A lone tryptophan sits in a loop of this target, a bacterial glycosyltransferase family 2 protein, between a helix and a short strand. The binder that addresses this surface is an antibody Fv. Every structure and every effect on binding described here is a computed prediction, with no measurement behind it.

Target: MMDNFPSVSIVIVNLNGKHHLHDCFQSIQRLNYPKDKIEVILVDNGSTDGSVEYVSKKFSWVKLICN

Starting antibody: VH: EVQLVQSGAEVKKPGESLKISCRGSGYKYINFWIGWVRQMPGKGLEWMGIIHFLTSDTRYSPSFQGQVTISADKSINTAYLQWSSLKASDTAMYYCARAEYIGLLEVLAFKYWGQGTLVTVSS VL: DIQMTQSPSSLSASVGDRVTITCRASQSISSYLNWYQQKPGKTPKLLIYAASYLYSGVPSRFSGSGSGTDFTLTISSLQPEDFATYYCQQVYDEDNLSFGQGTKVEIK

The predicted pose of the binder on its target:
């Protein structure tokens, strides 16, 4: 069971939640899970607080979908 | 799935301008890079430059700085490689490729490649 | 600029052989190295990323190792479809994503 690490997608929905994103993504990076087996997808629902720009620059490994 | 489709082969004369294209489809994610890679006949792969599709941040290999222009039109999911004045030494295959980070690794990788555009420049 | 040097430039091998290709960086690049395969007349494809991670859909006979300046791509048992040119690429310096010169693997 030591090597049973399925691929995981973490989907986060965002609307003007920029102030939460840093701690959220840092916590995900600190998970004790193989880093090649996690993807993180941010679904932004039209934020106006700079969320998309912030993530694209600071957390470039996060996949972005803009609705 | 992500697909990159490049414009067709070109036969040009020295001094002519050229703009070749790389159109993407299957894009859900908007934060990625498109890179251009030259392969001269019988030679290896040469990285020319890269553009971030969301931010338009553009970086060129020192060997190609000032020799080509890389650009993008987000409205039609297309990246471009452009010469203002072609030389015979520009005869090569040109690939576009989409680069992304894989997983939580901060390692950029060229995951998806276009089919290539053959450019022939001869008098 | 970071120079990437592959060895050998070409090799001949038989089906079933163990093949080892090396890539040396002119300075430390940590594990920021990818491997690509290009068959004659075809588009390159990603094999290995971050020195040792096998990309999805790539056969398990391919493996990568190394860190710092010295990296190795290994094919444990060469298959007919593996005759190709292999390229390493450093991605440590994202302002100059340089490739190695390539290693051609030919049928013996």
């Amino acid at each position: 069971m030591m090597d049973n690490f399925p691929s995981v997608s973490i989907v986060i929905v965002n609307l003007n939640g920029k102030h939460h994103l840093h701690d959220c993504f840092q916590s995900i990076q600190r998970l004790n899970y193989p880093k090649d087996k996690i993807e993180v997808i941010l679904v932004d629902n039209g934020s106006t607080d700079g969320s998309v720009e912030y993530v694209s620059k600071k957390f470039s490994w996060v996949k972005l979908i803009c609705n | 799935e992500v697909q990159l489709v490049q414009s067709g082969a070109e036969v040009k004369k020295p001094g002519e301008s050229l703009k070749i294209s790389c159109r993407g489809s299957g894009y859900k994610y908007i934060n990625f890079w498109i890179g251009w890679v030259r392969q001269m006949p019988g030679k290896g792969l040469e990285w020319m430059g890269i553009i971030h599709f969301l931010t338009s941040d553009t970086r060129y290999s020192p060997s190609f700085q000032g020799q080509v222009t890389i650009s993008a039109d987000k409205s039609i999911n297309t990246a471009y490689l452009q010469w203002s004045s072609l030389k015979a030494s520009d005869t090569a295959m040109y690939y576009c490729a989409r680069a992304e980070y894989i997983g939580l690794l901060e390692v950029l990788a060229f995951k998806y490649w276009g089919q290539g555009t053959l450019v022939t420049v001869s008098s | 600029d970071i120079q990437m040097t592959q060895s050998p430039s070409s090799l001949s091998a038989s089906v079933g052989d163990r093949v080892t290709i090396t890539c040396r960086a002119s300075q430390s690049i940590s594990s920021y190295l990818n491997w690509y395969q290009q068959k004659p007349g075809k588009t390159p494809k990603l094999l290995i990323y971050a020195a040792s991670y096998l990309y999805s859909g790539v056969p398990s006979r391919f493996s990568g190792s190394g860190s710092g300046t010295d990296f190795t791509l290994t094919i444990s048992s060469l298959q007919p479809e593996d005759f190709a040119t292999y390229y390493c690429q450093q991605v440590y310096d994202e302002d100059n994503l340089s490739f190695g010169q390539g290693t051609k693997v030919e049928i013996k």

The prefixes H: and L: mark the antibody's heavy and light chains, and unprefixed residues belong to the target. Numbering runs sequentially along each chain rather than following an antibody scheme.

At the start, CDR-H1 lies along the strand from K63 to C66, while CDR-H3 meets W61 and reaches across to K35 and D36. Each round modifies the incumbent, the best design so far.

## Round 1: H:101 and L:49

H:Y101->R with L:Y49->K is expected to hurt, so the starting design stays. Arginine keeps tyrosine's contacts with S60 and W61 and adds a hydrogen bond to S60, while the framework residue L:49 loses its faint contact with D36. Extra positive charge may suit this lysine-rich site poorly, but the contacts show no clear cause.

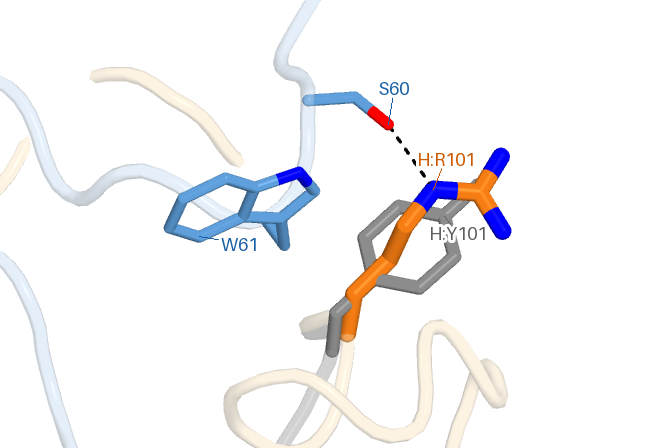
H:Y101->R beside S60 and W61, with the old side chain gray, the new one orange and target residues blue. The close-ups each come from a single predicted structure, whose polar contacts are dashed; a bond that most other predictions lack is treated as absent in the text.

## Round 2: H:101 and H:103

With H:Y101->W and H:G103->P, predicted binding is far weaker, and both are dropped. The tyrosine rests against S60 and W61, and the glycine grazes K35, I38 and W61. The variant cannot be placed reliably, so crowding by tryptophan or a loop distorted by proline is only conjecture.

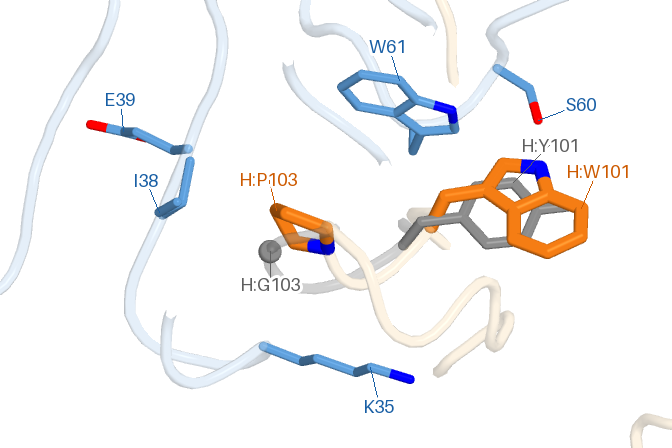
H:Y101->W and H:G103->P with K35, I38, S60 and W61.

## Round 3: H:31 and H:101

Pairing H:N31->Y with H:Y101->I sharply decreases predicted affinity, and the incumbent holds. The original asparagine hydrogen-bonds to the backbone of V62 and L64, a job a bulky ring probably cannot copy. Again the modelled complex is too uncertain to reveal new contacts.

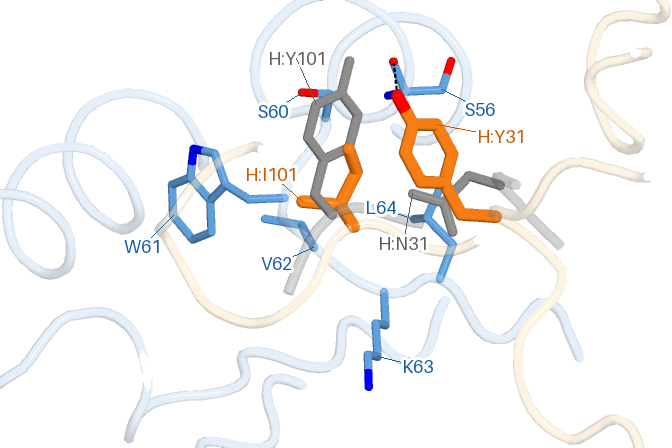
H:N31->Y and H:Y101->I near S56 and the stretch from S60 to L64.

## Round 4: H:29 and H:103

H:Y29->V and H:G103->N leave predicted binding about the same, and neither is kept. Valine retains K63 and I65 but no longer reaches I41, while asparagine gains contact with D36 and bonds to its backbone. Loss and gain may cancel, or both may matter little.

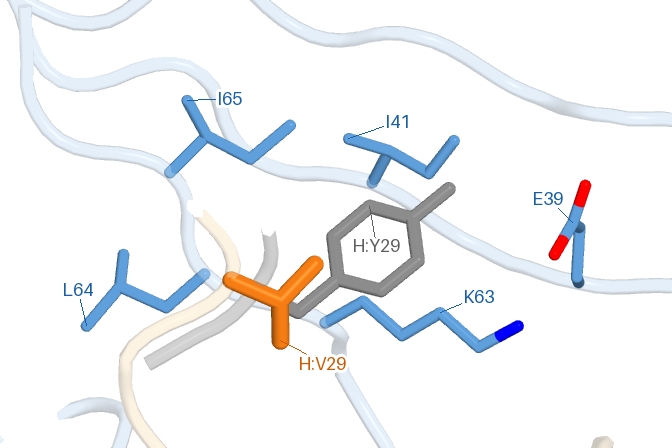
H:Y29->V beside I41, K63 and I65.

## Round 5: H:29 and H:55

H:Y29->Q with H:T55->H is expected to help, and this design becomes the incumbent. Glutamine gives up I41 and I65, stays against K63 and hydrogen-bonds to the L64 backbone. Histidine lies against S56 and K57, where threonine only brushes S56. Meanwhile H:N31 gains S56, losing K63 and its own bond to L64. Either the new bond or fuller coverage of the helix could explain the gain.

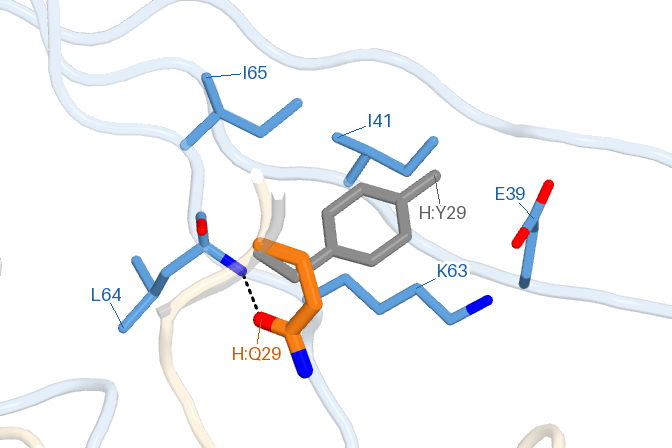
H:Y29->Q with I41, K63, L64 and I65.

## Round 6: H:101 and H:105

After H:Y101->N and H:L105->V, predicted affinity increases, and both swaps carry forward. Asparagine keeps S60 and W61 and adds a hydrogen bond to S60, while valine covers K35 and D36 as leucine does. H:N31 also trades a bond to the S60 backbone for one to that of F59. Arginine bonds to S60 too in round 1, so that bond alone guarantees nothing; a compact, neutral side chain may matter as well.

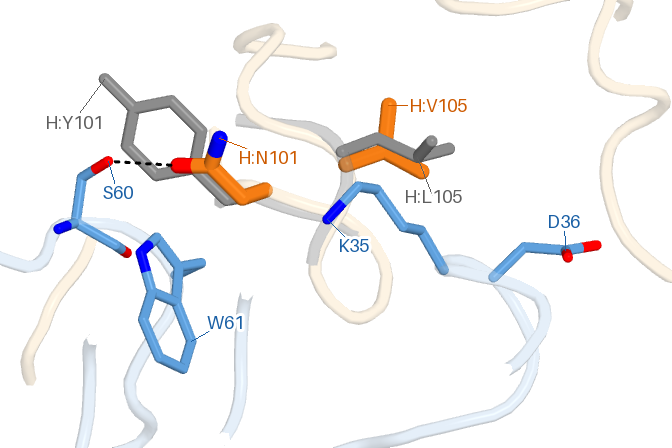
H:Y101->N and H:L105->V with K35, D36, S60 and W61.

## Round 7: H:29 and H:55

H:Q29->N and H:H55->T make predicted binding weaker, so the incumbent stays. The shorter amide preserves the K63 contact and the L64 backbone bond, but threonine loses K57 and scarcely reaches S56. That points to H:55 as the likelier cause.

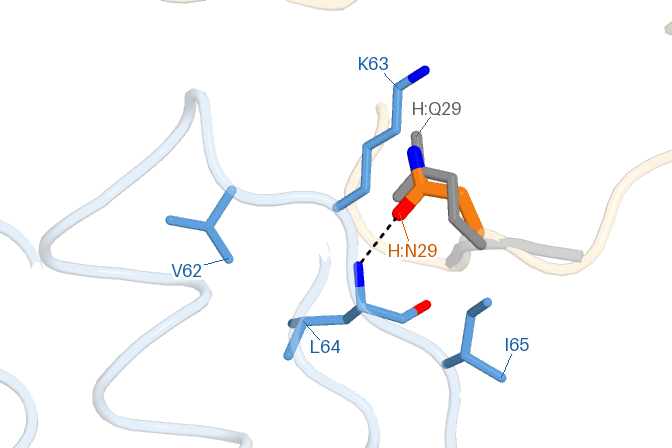
H:Q29->N alongside V62, K63, L64 and I65.

## Round 8: H:52 and H:103

The pair H:H52->F and H:G103->D is expected to hurt and is set aside. Either ring at H:52 only skims S56. Aspartate makes firmer contact than glycine, meeting K35 but also D36, whose like charge may repel it. CDR-H1 contacts shift too: the L64 backbone bond passes from H:Q29 to H:N31, which lets go of S56 and F59.

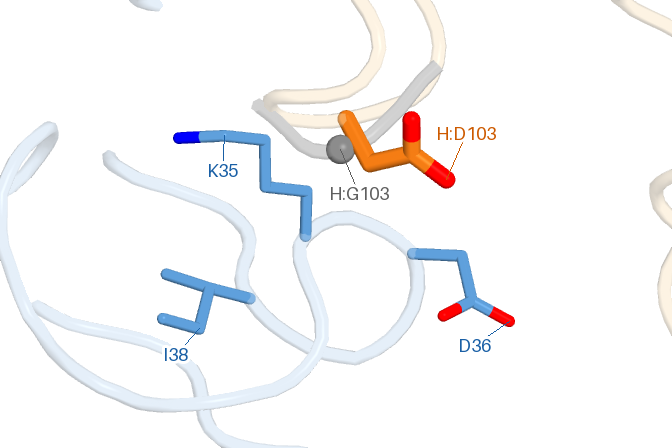
H:G103->D near K35, D36 and I38.

## Round 9: H:30 and H:31

With H:I30->V and H:N31->T, predicted affinity decreases steeply, and neither survives. Valine keeps the main-chain bond to L64 but falls short of C66. Threonine bonds to the backbone of V62 and L64 instead of F59 and V62, and H:Q29 loses its L64 bond. Even modest changes of shape seem to unsettle this segment.

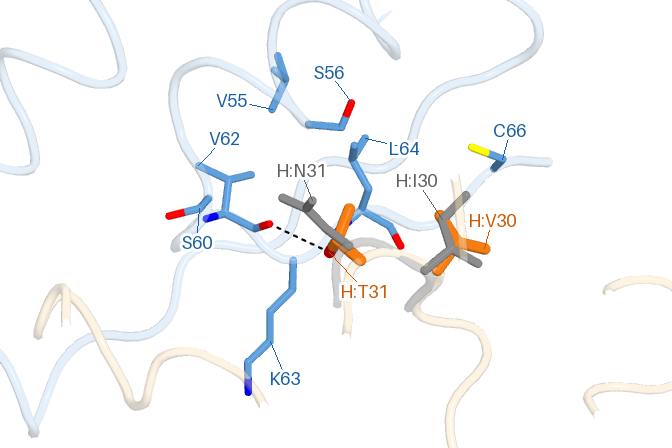
H:I30->V and H:N31->T with S56, V62, L64 and C66.

## Round 10: H:55 and H:105

H:H55->T and H:V105->L restore starting residues, and predicted binding is weaker, leaving the incumbent in place. Threonine again surrenders most of the helix contact, and leucine now meets K35 without D36. The echo of round 7 supports histidine at H:55, though neither round isolates it.

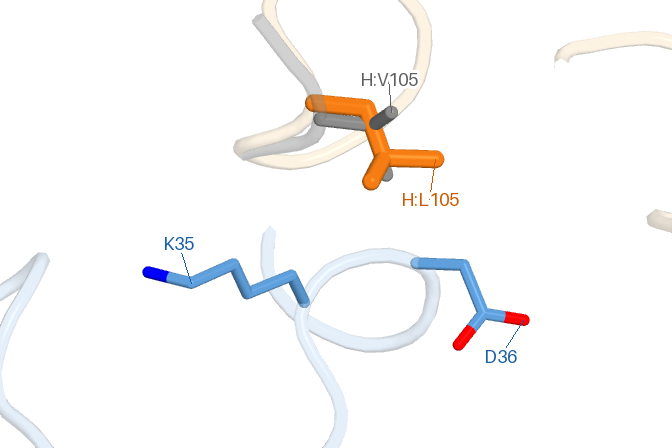
H:V105->L beside K35 and D36.

## Round 11: H:31 and H:55

H:N31->L plus H:H55->E is expected to hurt badly and is discarded. Leucine still touches S56 and L64, but its hydrocarbon side chain cannot make asparagine's bonds to the F59 and V62 backbone. Glutamate might seem a natural partner for K57, yet it loses that contact and only grazes S56.

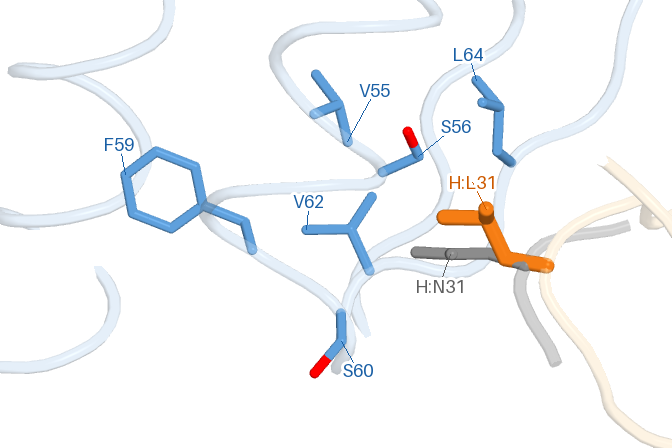
H:N31->L among S56, F59, V62 and L64.

## Round 12: H:55 and L:49

Combining H:H55->V with L:Y49->D makes predicted binding much weaker, and the incumbent remains. Valine, like threonine, hardly reaches the helix, and the CDR-H1 bonds rearrange as in round 8. Aspartate loses tyrosine's light touch on D36 and may be repelled by its charge.

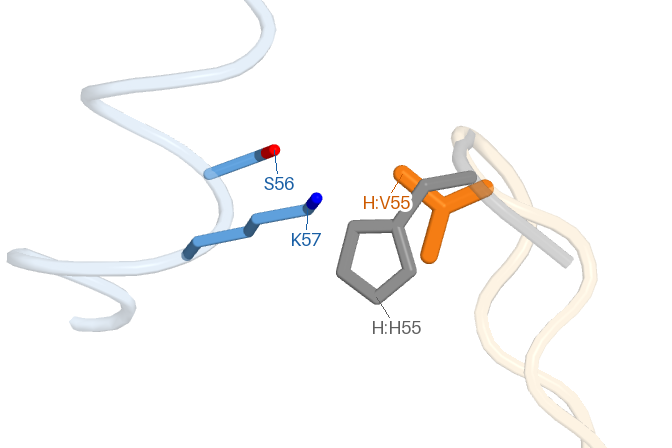
H:H55->V next to S56 and K57.

## Round 13: H:31 and H:106

H:N31->T and H:E106->I greatly decrease predicted affinity, so both are rejected. Threonine once more misses F59, and H:Q29 loses its L64 bond. Isoleucine stays against W61 but cannot replace glutamate's hydrogen bond to the target's Q29. Both swaps remove polar links, so they may share the cost.

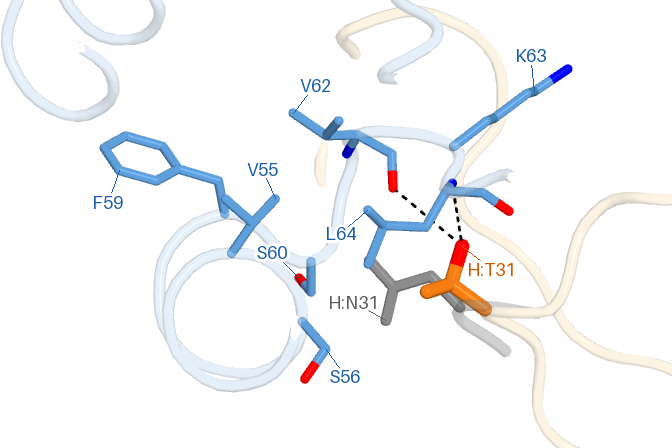
H:N31->T with S56, F59, V62 and L64.

## Round 14: H:30 and H:31

Under H:I30->Q and H:N31->L, predicted binding is far weaker, and the incumbent is unchanged. Glutamine keeps the main-chain bond and the C66 contact but no longer nestles against L64. Leucine again forfeits the bonds to F59 and V62, suggesting that similar size is no substitute for the amide.

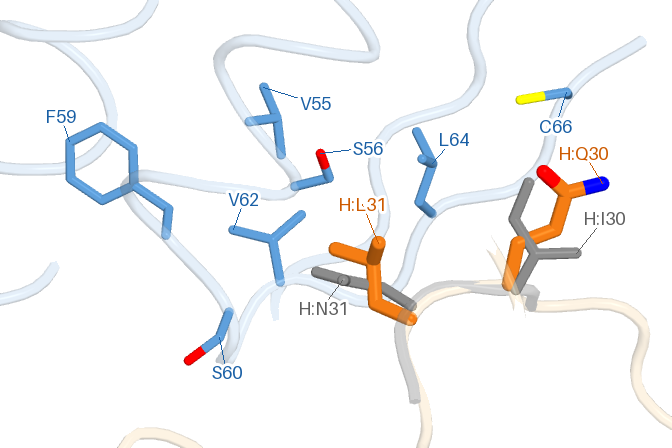
H:I30->Q and H:N31->L near F59, V62, L64 and C66.

## Round 15: H:53 and L:49

With H:F53->Y and L:Y49->N, predicted binding is stronger, giving a new incumbent. Neither ring at H:53 makes lasting contact with the target, and L:49 loses its marginal contact with D36. The contacts do not explain this gain; an indirect effect on loop shape is possible.

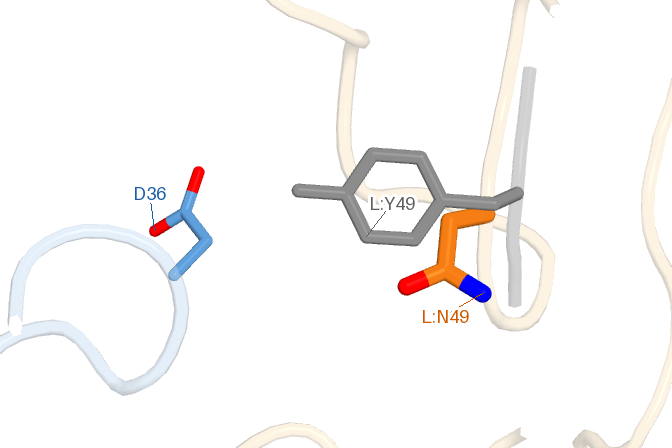
L:Y49->N shown with D36.

## Round 16: H:30 and H:104

H:I30->L together with H:L104->F is expected to hurt severely, and neither is adopted. Leucine at H:30 keeps C66 and the main-chain bond but loses the close fit against L64. In the incumbent, H:L104 sits among I28, Q29, K35, I38 and W61, its backbone bonding to Q29, K35 and I38. Phenylalanine loses I28 and the bonds to Q29 and K35, perhaps because the ring is too large to seat fully.

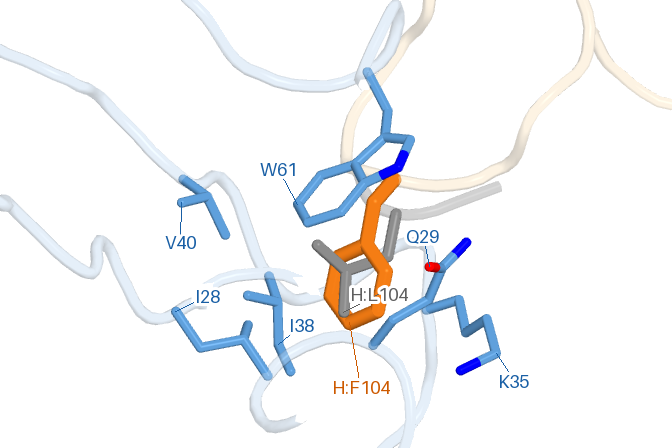
H:L104->F amid I28, Q29, K35, I38 and W61.

## The resulting design

The round 15 design is the best overall, with predicted binding far stronger than at the start. It carries H:Y29->Q, H:F53->Y, H:T55->H, H:Y101->N, H:L105->V and L:Y49->N, and its interface is modelled with confidence.

Final antibody: VH: EVQLVQSGAEVKKPGESLKISCRGSGYKQINFWIGWVRQMPGKGLEWMGIIHYLHSDTRYSPSFQGQVTISADKSINTAYLQWSSLKASDTAMYYCARAENIGLVEVLAFKYWGQGTLVTVSS VL: DIQMTQSPSSLSASVGDRVTITCRASQSISSYLNWYQQKPGKTPKLLINAASYLYSGVPSRFSGSGSGTDFTLTISSLQPEDFATYYCQQVYDEDNLSFGQGTKVEIK

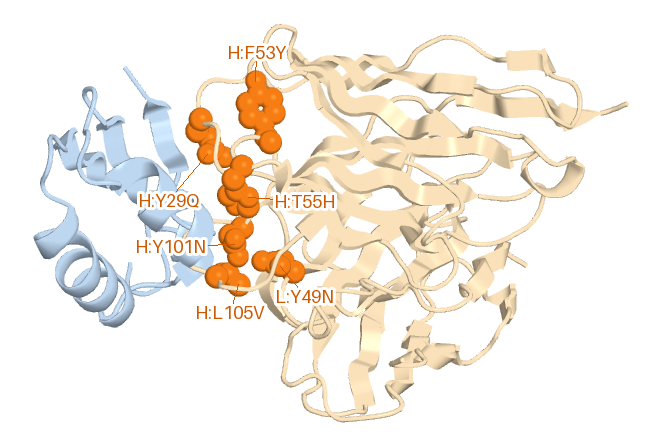
The whole final complex, with the target pale blue, the binder pale orange and side chains that differ from the start as orange spheres.

## What this target wants

The predictions favor a CDR-H1 that satisfies the target's exposed backbone: glutamine at H:29 bonding to L64, isoleucine at H:30 spanning L64 and C66, and asparagine at H:31 bonding to F59 and V62. At H:55 they favor histidine, the only residue tried there that engages both S56 and K57.

Around W61, they favor a small amide at H:101, leucine in the largely hydrophobic pocket at H:104, valine at H:105, and glutamate at H:106 to bond with the target's Q29. H:Y53 and L:N49 are favored as a pair, without an evident contact role.

The predictions argue against reshaping H:30 or H:31, giving up the histidine, enlarging H:104, placing proline or aspartate at H:103, or putting a charge at L:49. Because every round changes two positions, these preferences are inferences, firmest at H:30, H:31 and H:55, where the pattern recurs with different partner swaps.